# Fitting a minibinder to the helices and loops of EspC

A surface that mixes greasy side chains with polar ones poses an awkward chemical problem. A binder has to cover the hydrocarbon without stranding polar groups away from water, and do so across both helices and loops. The surface in this case belonged to the excreted virulence factor EspC (type VII ESX diderm) from Actinomycetes, or possibly one domain of it. All structures and binding outcomes here were computed, not measured.

Target sequence: MTETPNESATTLTEDEKKTVRSAALRAGALVAQAEPGFLDTFKESFAASKAVKTASPEVQKLVGGGLPEMPSGSKDDVTARTIELLQQAVGILTAKAPQLVEEYKQVVLQSAKDVAAAADDTSHGETAAIGQIERALAG

Starting binder: SEEEEEKFVEAAEKIMKKVQKMGKDELEEFIKKVEKAIKKAIKKLKSADKEEKKVIKRKIKILIFLLFYLFVFFDLQ

Structure prediction before any mutation:
């Protein structure tokens, strides 16, 4: 057995990679979905992508490297699953790529804040969503 | 219904796979189509009954998520 099987302890599995990227993308979308009217979706999507672009190549690959888990269900279902994915993502990175944890948290939180700032006015719903994301990232 | 949402999610996933093969101009035009779909769905909410609103709102969430994915992918190209 070679020292580099697909399932080594230091290498994220495909499911773990999907969790990490899904959490990041869904967090930004959660803030956008909290805004009434959905009128600024283009600006918000652009703002979220800019935050990802400032990340290191390693974090960019984690977020953009494949297909994410799609949101489904009620607003409460979507929120709860997104929080769960964020907690799982931080746990995975803490265990297997601890050097990326703080940058990942910063990129995710900054992306969410940039989405809220791109809207006309930041709503109570957007502020609440950012708080939920921040708490989920802290563990 | 939840079956309709699952089919819509599956269609969106197929679109995301196809997007990975699009050129910049084609992708930019597709992003505009997704934006139009969101605006059209928001307009339909105004006249929808309670059951239609549930379905339309769930589709809008999926379309917003698709739009976010497209922008992240587009900017990383």
């Amino acid at each position: 057995m070679t020292e580099t099987p697909n399932e080594s302890a230091t290498t994220l599995t495909e499911d773990e990679k999907k969790t990490v990227r899904s959490a990041a993308l869904r967090a930004g979308a959660l803030v956008a979905q909290a805004e009434p009217g959905f009128l600024d979706t283009f600006k918000e999507s652009f703002a979220a992508s800019k935050a990802v672009k400032t990340a290191s190549p390693e974090v960019q690959k984690l977020v953009g490297g494949g297909l994410p888990e799609m949101p489904s269900g009620s607003k409460d279902d979507v929120t709860a699953r997104t929080i769960e994915l964020l907690q799982q993502a931080v746990g995975i990175l803490t265990a297997k790529a601890p050097q990326l944890v703080e940058e990942y948290k910063q990129v995710v939180l900054q992306s969410a804040k940039d989405v809220a700032a791109a809207a006309d006015d930041t709503s109570h719903g957007e502020t609440a969503a950012i708080g939920q994301i921040e708490r989920a990232l802290a563990g | 219904s939840e079956e309709e949402e699952e089919k819509f999610v599956e269609a969106a996933e197929k679109i995301m796979k196809k997007v990975q093969k699009m050129g910049k101009d084609e992708l930019e035009e597709f992003i505009k189509k997704v934006e139009k779909a969101i605006k059209k769905a928001i307009k339909k909410l105004k006249s929808a009954d309670k059951e239609e609103k549930k379905v339309i709102k769930r589709k809008i969430k999926i379309l917003i998520f698709l739009l976010f994915y497209l922008f992240v992918f587009f900017d990383l190209q």

The binder had 77 residues in three helices, with the third supplying most of the interface. Each mutant was built on the best design so far, the incumbent, and compared with it. Every swap was in the binder.

1. Ile42→Val/Asp75→Pro ranked about level with the starting design, which remained the incumbent. In helix 2, the shorter valine lost isoleucine's contact with the target's Phe38. In helix 3, proline gave up aspartate's hydrogen bond to target Ser49 and rested against target Lys53. Either these changes mattered little or they offset each other.

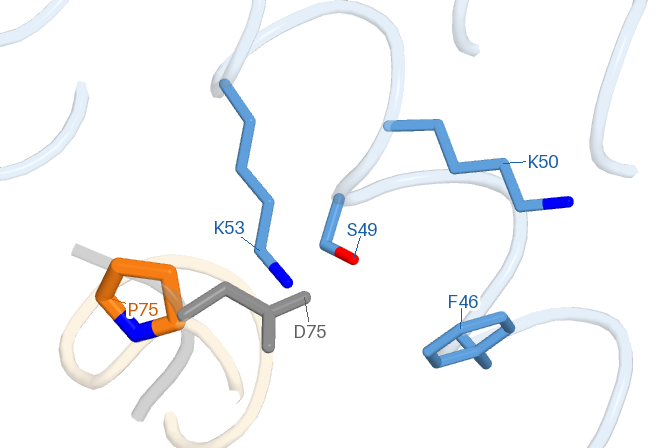
Asp75→Pro near target Phe46, Ser49, Lys50 and Lys53, with the old side chain in gray, the new one in orange and target residues in blue. These views use one predicted model apiece and draw its polar contacts as dashes; the text goes by what most predictions agree on, which may be fewer bonds.

2. Lys61→Tyr left computed binding essentially unchanged. This helix 3 lysine had lain against the target's Gln33 and Lys75, with a backbone hydrogen bond to Gln33. Tyrosine kept only the packing against Gln33, which suggested that the other interactions were replaceable. The swap was not kept.

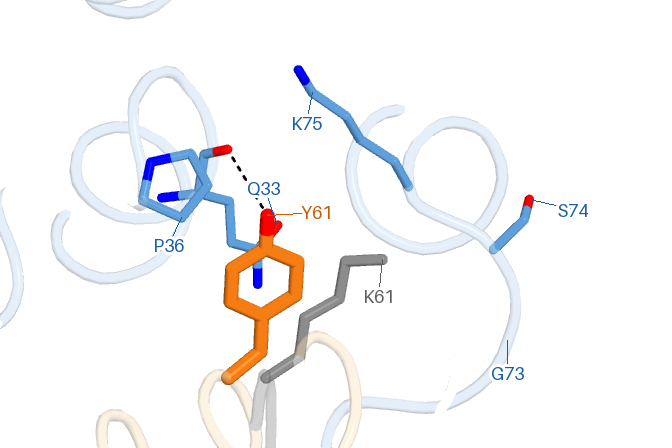
Lys61→Tyr with target Gln33, Pro36, Gly73, Ser74 and Lys75.

3. Met16→Trp was strongly disfavored by the calculation and was discarded. From helix 1, methionine had nestled against Leu67, Pro68 and Met70 in a target loop. With tryptophan, no reliable bound arrangement emerged, so there were no new contacts to inspect. A large, rigid ring system may not have fitted where a slender, flexible chain did.

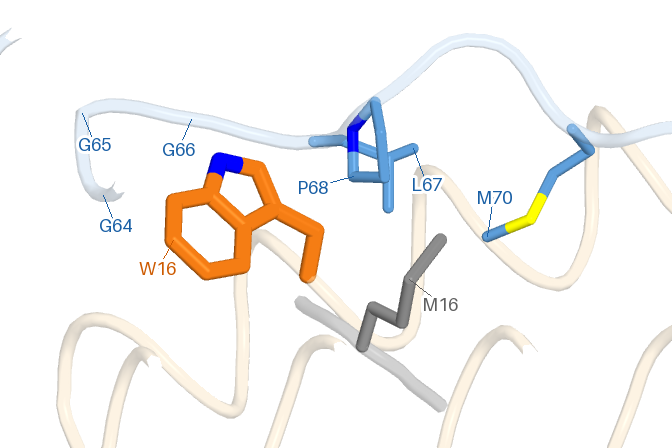
Met16→Trp beside the target loop from Gly64 to Met70.

4. Glu5→Leu made no real difference to the ranking. Near the start of helix 1, glutamate had formed a hydrogen bond with the backbone of the target's Gly73, while leucine found no lasting partner. The bond was apparently worth little, perhaps because water could substitute for it. The incumbent stayed.

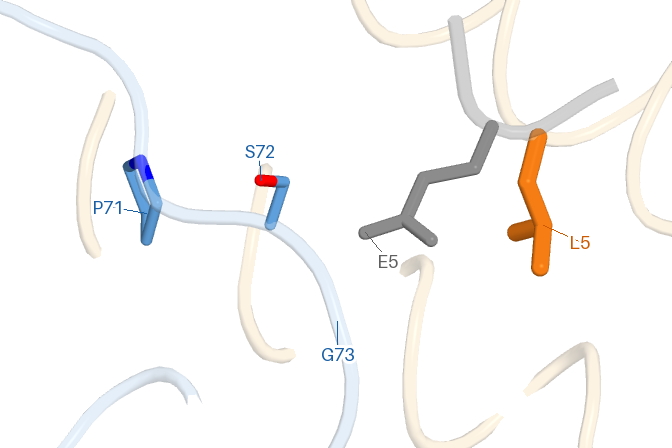
Glu5→Leu near target Pro71, Ser72 and Gly73.

5. With Val72→Leu/Phe73→Gln, computed binding went up sharply, and this mutant became the incumbent. Both positions lay late in helix 3. Valine had touched the target's Leu25 and Ser49, whereas the longer leucine reached Val52, Val63 and Gly64. Phenylalanine had held no consistent contact, but glutamine formed a hydrogen bond with the backbone of target Gly64. Better hydrophobic packing and a new polar link were both plausible causes, and the paired swap could not separate them.

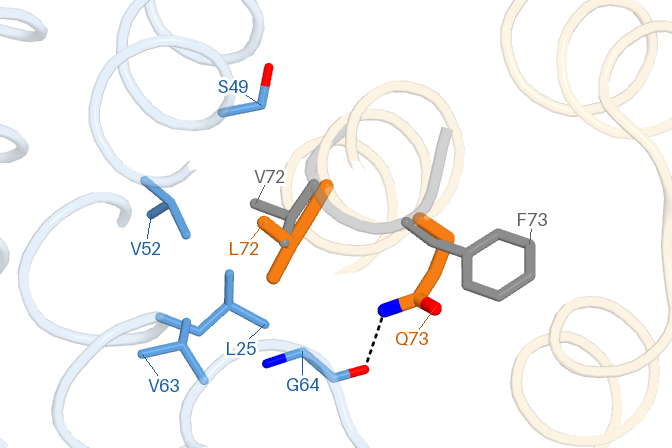
Val72→Leu/Phe73→Gln with target Leu25, Ser49, Val52, Val63 and Gly64.

6. Glu35→Asp ranked better and was carried forward. Both acids leaned on the target's Phe42 from helix 2, so the local contacts did not explain the gain. Elsewhere, binder Asp75 acquired a salt bridge to target Lys50, and binder Phe65 met target Glu69. Shortening the side chain may have let the binder settle a little differently.

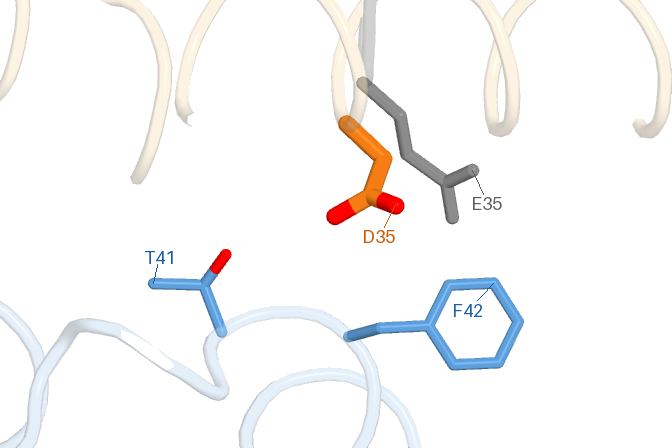
Glu35→Asp beside target Thr41 and Phe42.

7. Arg58→Phe was neither favored nor disfavored, so the incumbent held. Arginine had rested on the target's Gly73 from helix 3, and phenylalanine only grazed it. Binder Glu5 also lost its hold on that loop. A glycine offered an aromatic ring little to grip, but the arginine did not seem to be missed either.

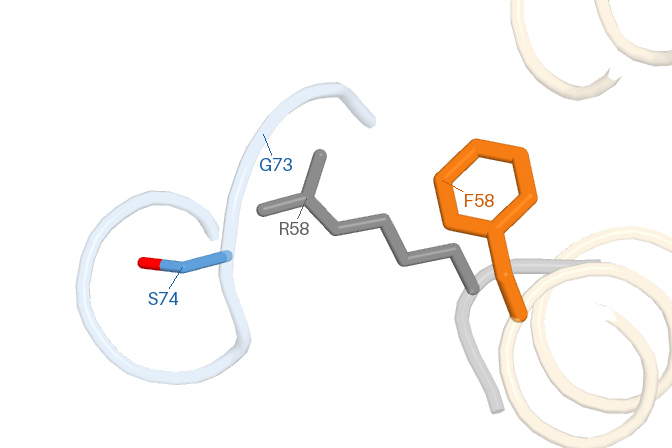
Arg58→Phe near target Gly73 and Ser74.

8. Arg58→Leu ranked about the same as the incumbent and was set aside. Leucine made no sustained contact with the target, although binder Lys61 picked up a hydrogen bond to the backbone of target Gly73. With charged, aromatic and aliphatic residues faring alike, position 58 looked permissive.

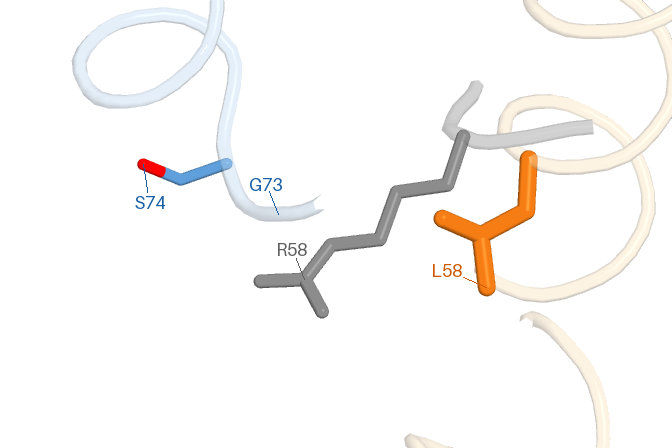
Arg58→Leu near target Gly73 and Ser74.

9. Leu72→Ser was expected to hurt binding and was dropped. Leucine had covered the target's Val52 and Val63, but serine merely brushed Leu25 and Ser49. Binder Asp75 also lost its links to target Lys50 and Lys53. Together with the earlier valine, this suggested that position 72 needed enough hydrocarbon to reach the target's valine pair.

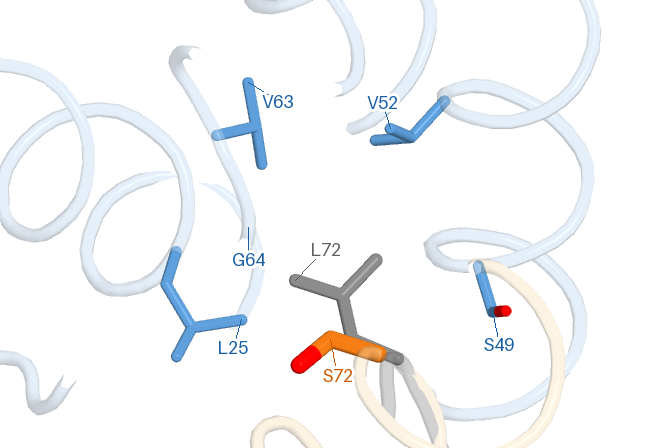
Leu72→Ser with target Leu25, Ser49, Val52, Val63 and Gly64.

10. For Asp35→Asn/Ile62→Leu, computed binding went down, and the incumbent remained. Asparagine lay against the target's Phe42 just as aspartate had. In helix 3, isoleucine had skimmed target Met70 and Pro71, while leucine sat more firmly on Pro71. These contacts offered no clear explanation, and neither the lost charge nor the altered branching could be blamed alone.

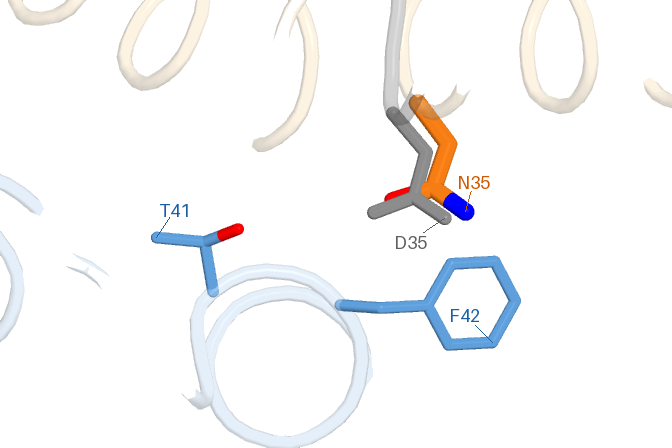
Asp35→Asn next to target Thr41 and Phe42.

11. Glu13→Gln left the ranking much as it was and was not adopted. Acid and amide both packed against the target's Met70 from helix 1. The contact probably depended on their shared shape more than on charge.

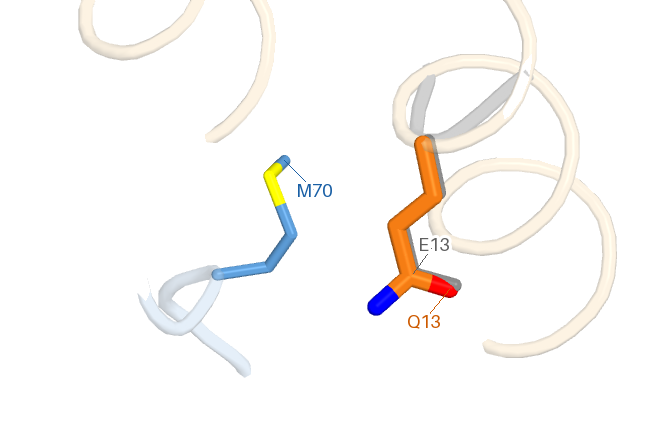
Glu13→Gln beside target Met70.

12. The calculation disfavored Lys61→Leu/Leu67→Asn, and neither swap was kept. Leucine at 61 retained contact with the target's Gln33 and Val78 and added Pro71, but lost the backbone hydrogen bond to Gln33. Farther along helix 3, Leu67 had covered target Thr41 and Ser45, whereas asparagine scarcely reached Ser45. Binder Asp75 lost its links to target Lys50 and Lys53 too. Since position 61 had tolerated tyrosine, the lost packing at 67 was the likelier cause, though it was not tested alone.

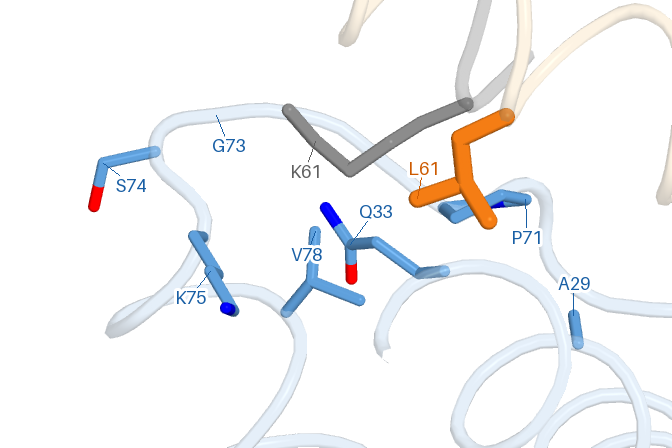
Lys61→Leu with target Ala29, Gln33, Pro71, Gly73, Ser74, Lys75 and Val78.

13. Asp75→Ala was expected neither to help nor to hurt, and aspartate stayed. Alanine surrendered the hydrogen bond to the target's Ser49 and the salt bridge to Lys50, keeping the packing on Ser49 and a backbone hydrogen bond to Lys53. Ion pairs often barely repay the cost of shedding water, and this one probably did not account for the earlier gain from Asp35.

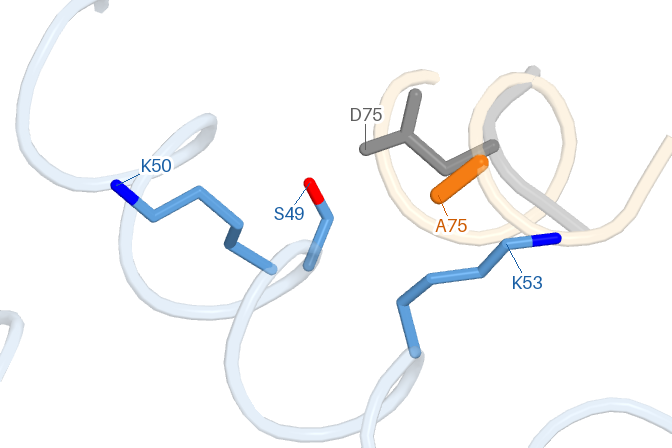
Asp75→Ala near target Ser49, Lys50 and Lys53.

14. Phe68→Tyr ranked worse and was rejected. From the middle of helix 3, phenylalanine had sat among the target's Gly28, Ala29, Ala32, Glu44, Ser45, Ala48 and Val115. Tyrosine shifted toward Leu25 and Ser49, leaving Ala32, Glu44, Ser45 and Val115 behind. The small residues lining this pocket seemed to make room for a plain ring, while an added hydroxyl may have been too bulky or too polar to bury.

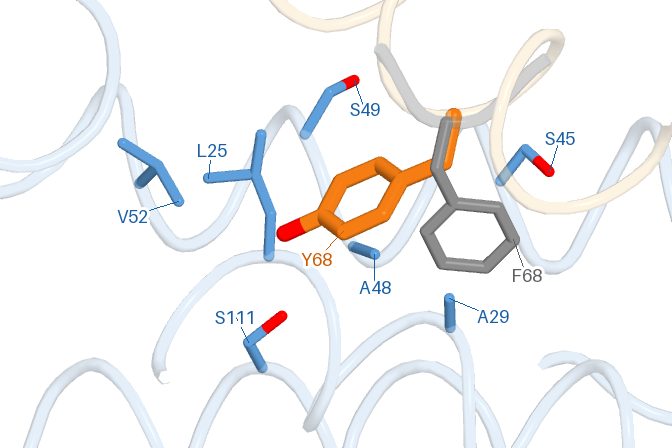
Phe68→Tyr among target Leu25, Ala29, Ser45, Ala48, Ser49, Val52 and Ser111.

15. Computed binding held steady with Glu5→Tyr, which was not retained. Glutamate had touched the target's Ser72 and bonded to the backbone of Gly73, while tyrosine only glanced off Pro71, Ser72 and Gly73. As with leucine, losing the hydrogen bond carried no apparent penalty.

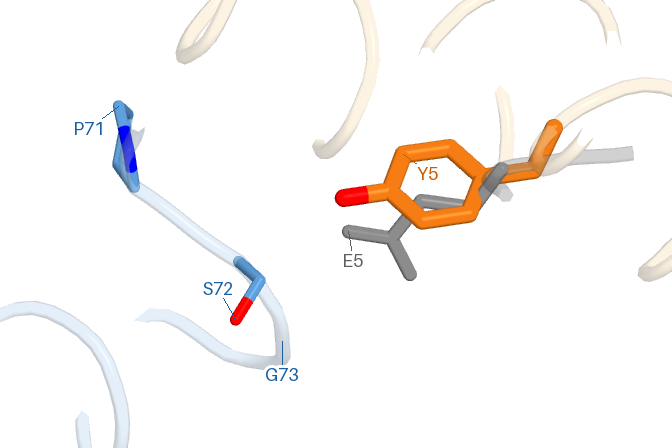
Glu5→Tyr near target Pro71, Ser72 and Gly73.

16. Phe65→Asn was favored by the calculation and became the incumbent. Phenylalanine had spread from helix 3 across the target's Leu25, Arg26 and the loop from Pro68 to Pro71. Asparagine kept just Leu25, Met70 and Pro71. Meanwhile binder Leu45, Ile64 and Phe68 gained contacts with target Phe38, Ala29 and Leu25, respectively, and helix 1 gave up some of its hold on the loop. Removing the ring may have let the binder sit closer to the target's helices.

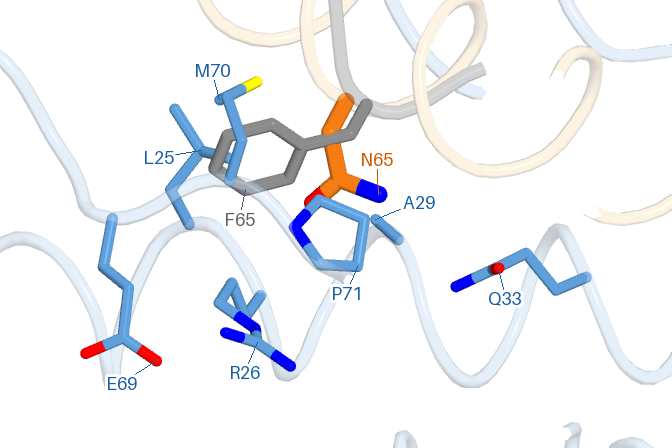
Phe65→Asn with target Leu25, Arg26, Ala29, Gln33, Glu69, Met70 and Pro71.

The best design overall carried Glu35→Asp/Phe65→Asn/Val72→Leu/Phe73→Gln. It ranked far better than the start, and its interface was predicted with confidence.

Final binder: SEEEEEKFVEAAEKIMKKVQKMGKDELEEFIKKVDKAIKKAIKKLKSADKEEKKVIKRKIKILINLLFYLFLQFDLQ

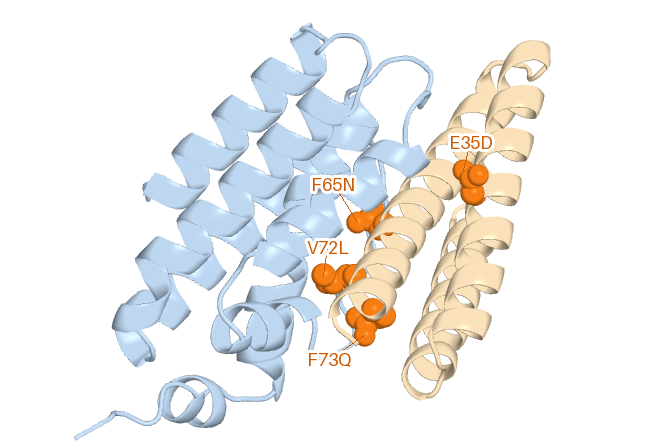
The final complex, with the target in pale blue, the binder in pale orange and side chains that differ from the start as orange spheres.

For this target, the predictions favored well-sized nonpolar side chains along binder helix 3: an unsubstituted Phe68 in the alanine-lined pocket, and Leu72 reaching the target's Val52 and Val63. Binder Ile64 and Phe71 completed that face but were never varied. Support for binder Leu67, and for Gln73 bonding to the target's backbone, came only from paired swaps. Asparagine outranked phenylalanine at binder position 65, aspartate outranked glutamate at 35, and flexible Met16 suited the target's loop. Binder positions 5, 13, 58 and 75 tolerated losing their charge, as did 61 when given tyrosine. The choices to avoid, by these calculations, were tryptophan at 16, tyrosine at 68, serine at 72, and the pairs Asn35/Leu62 and Leu61/Asn67.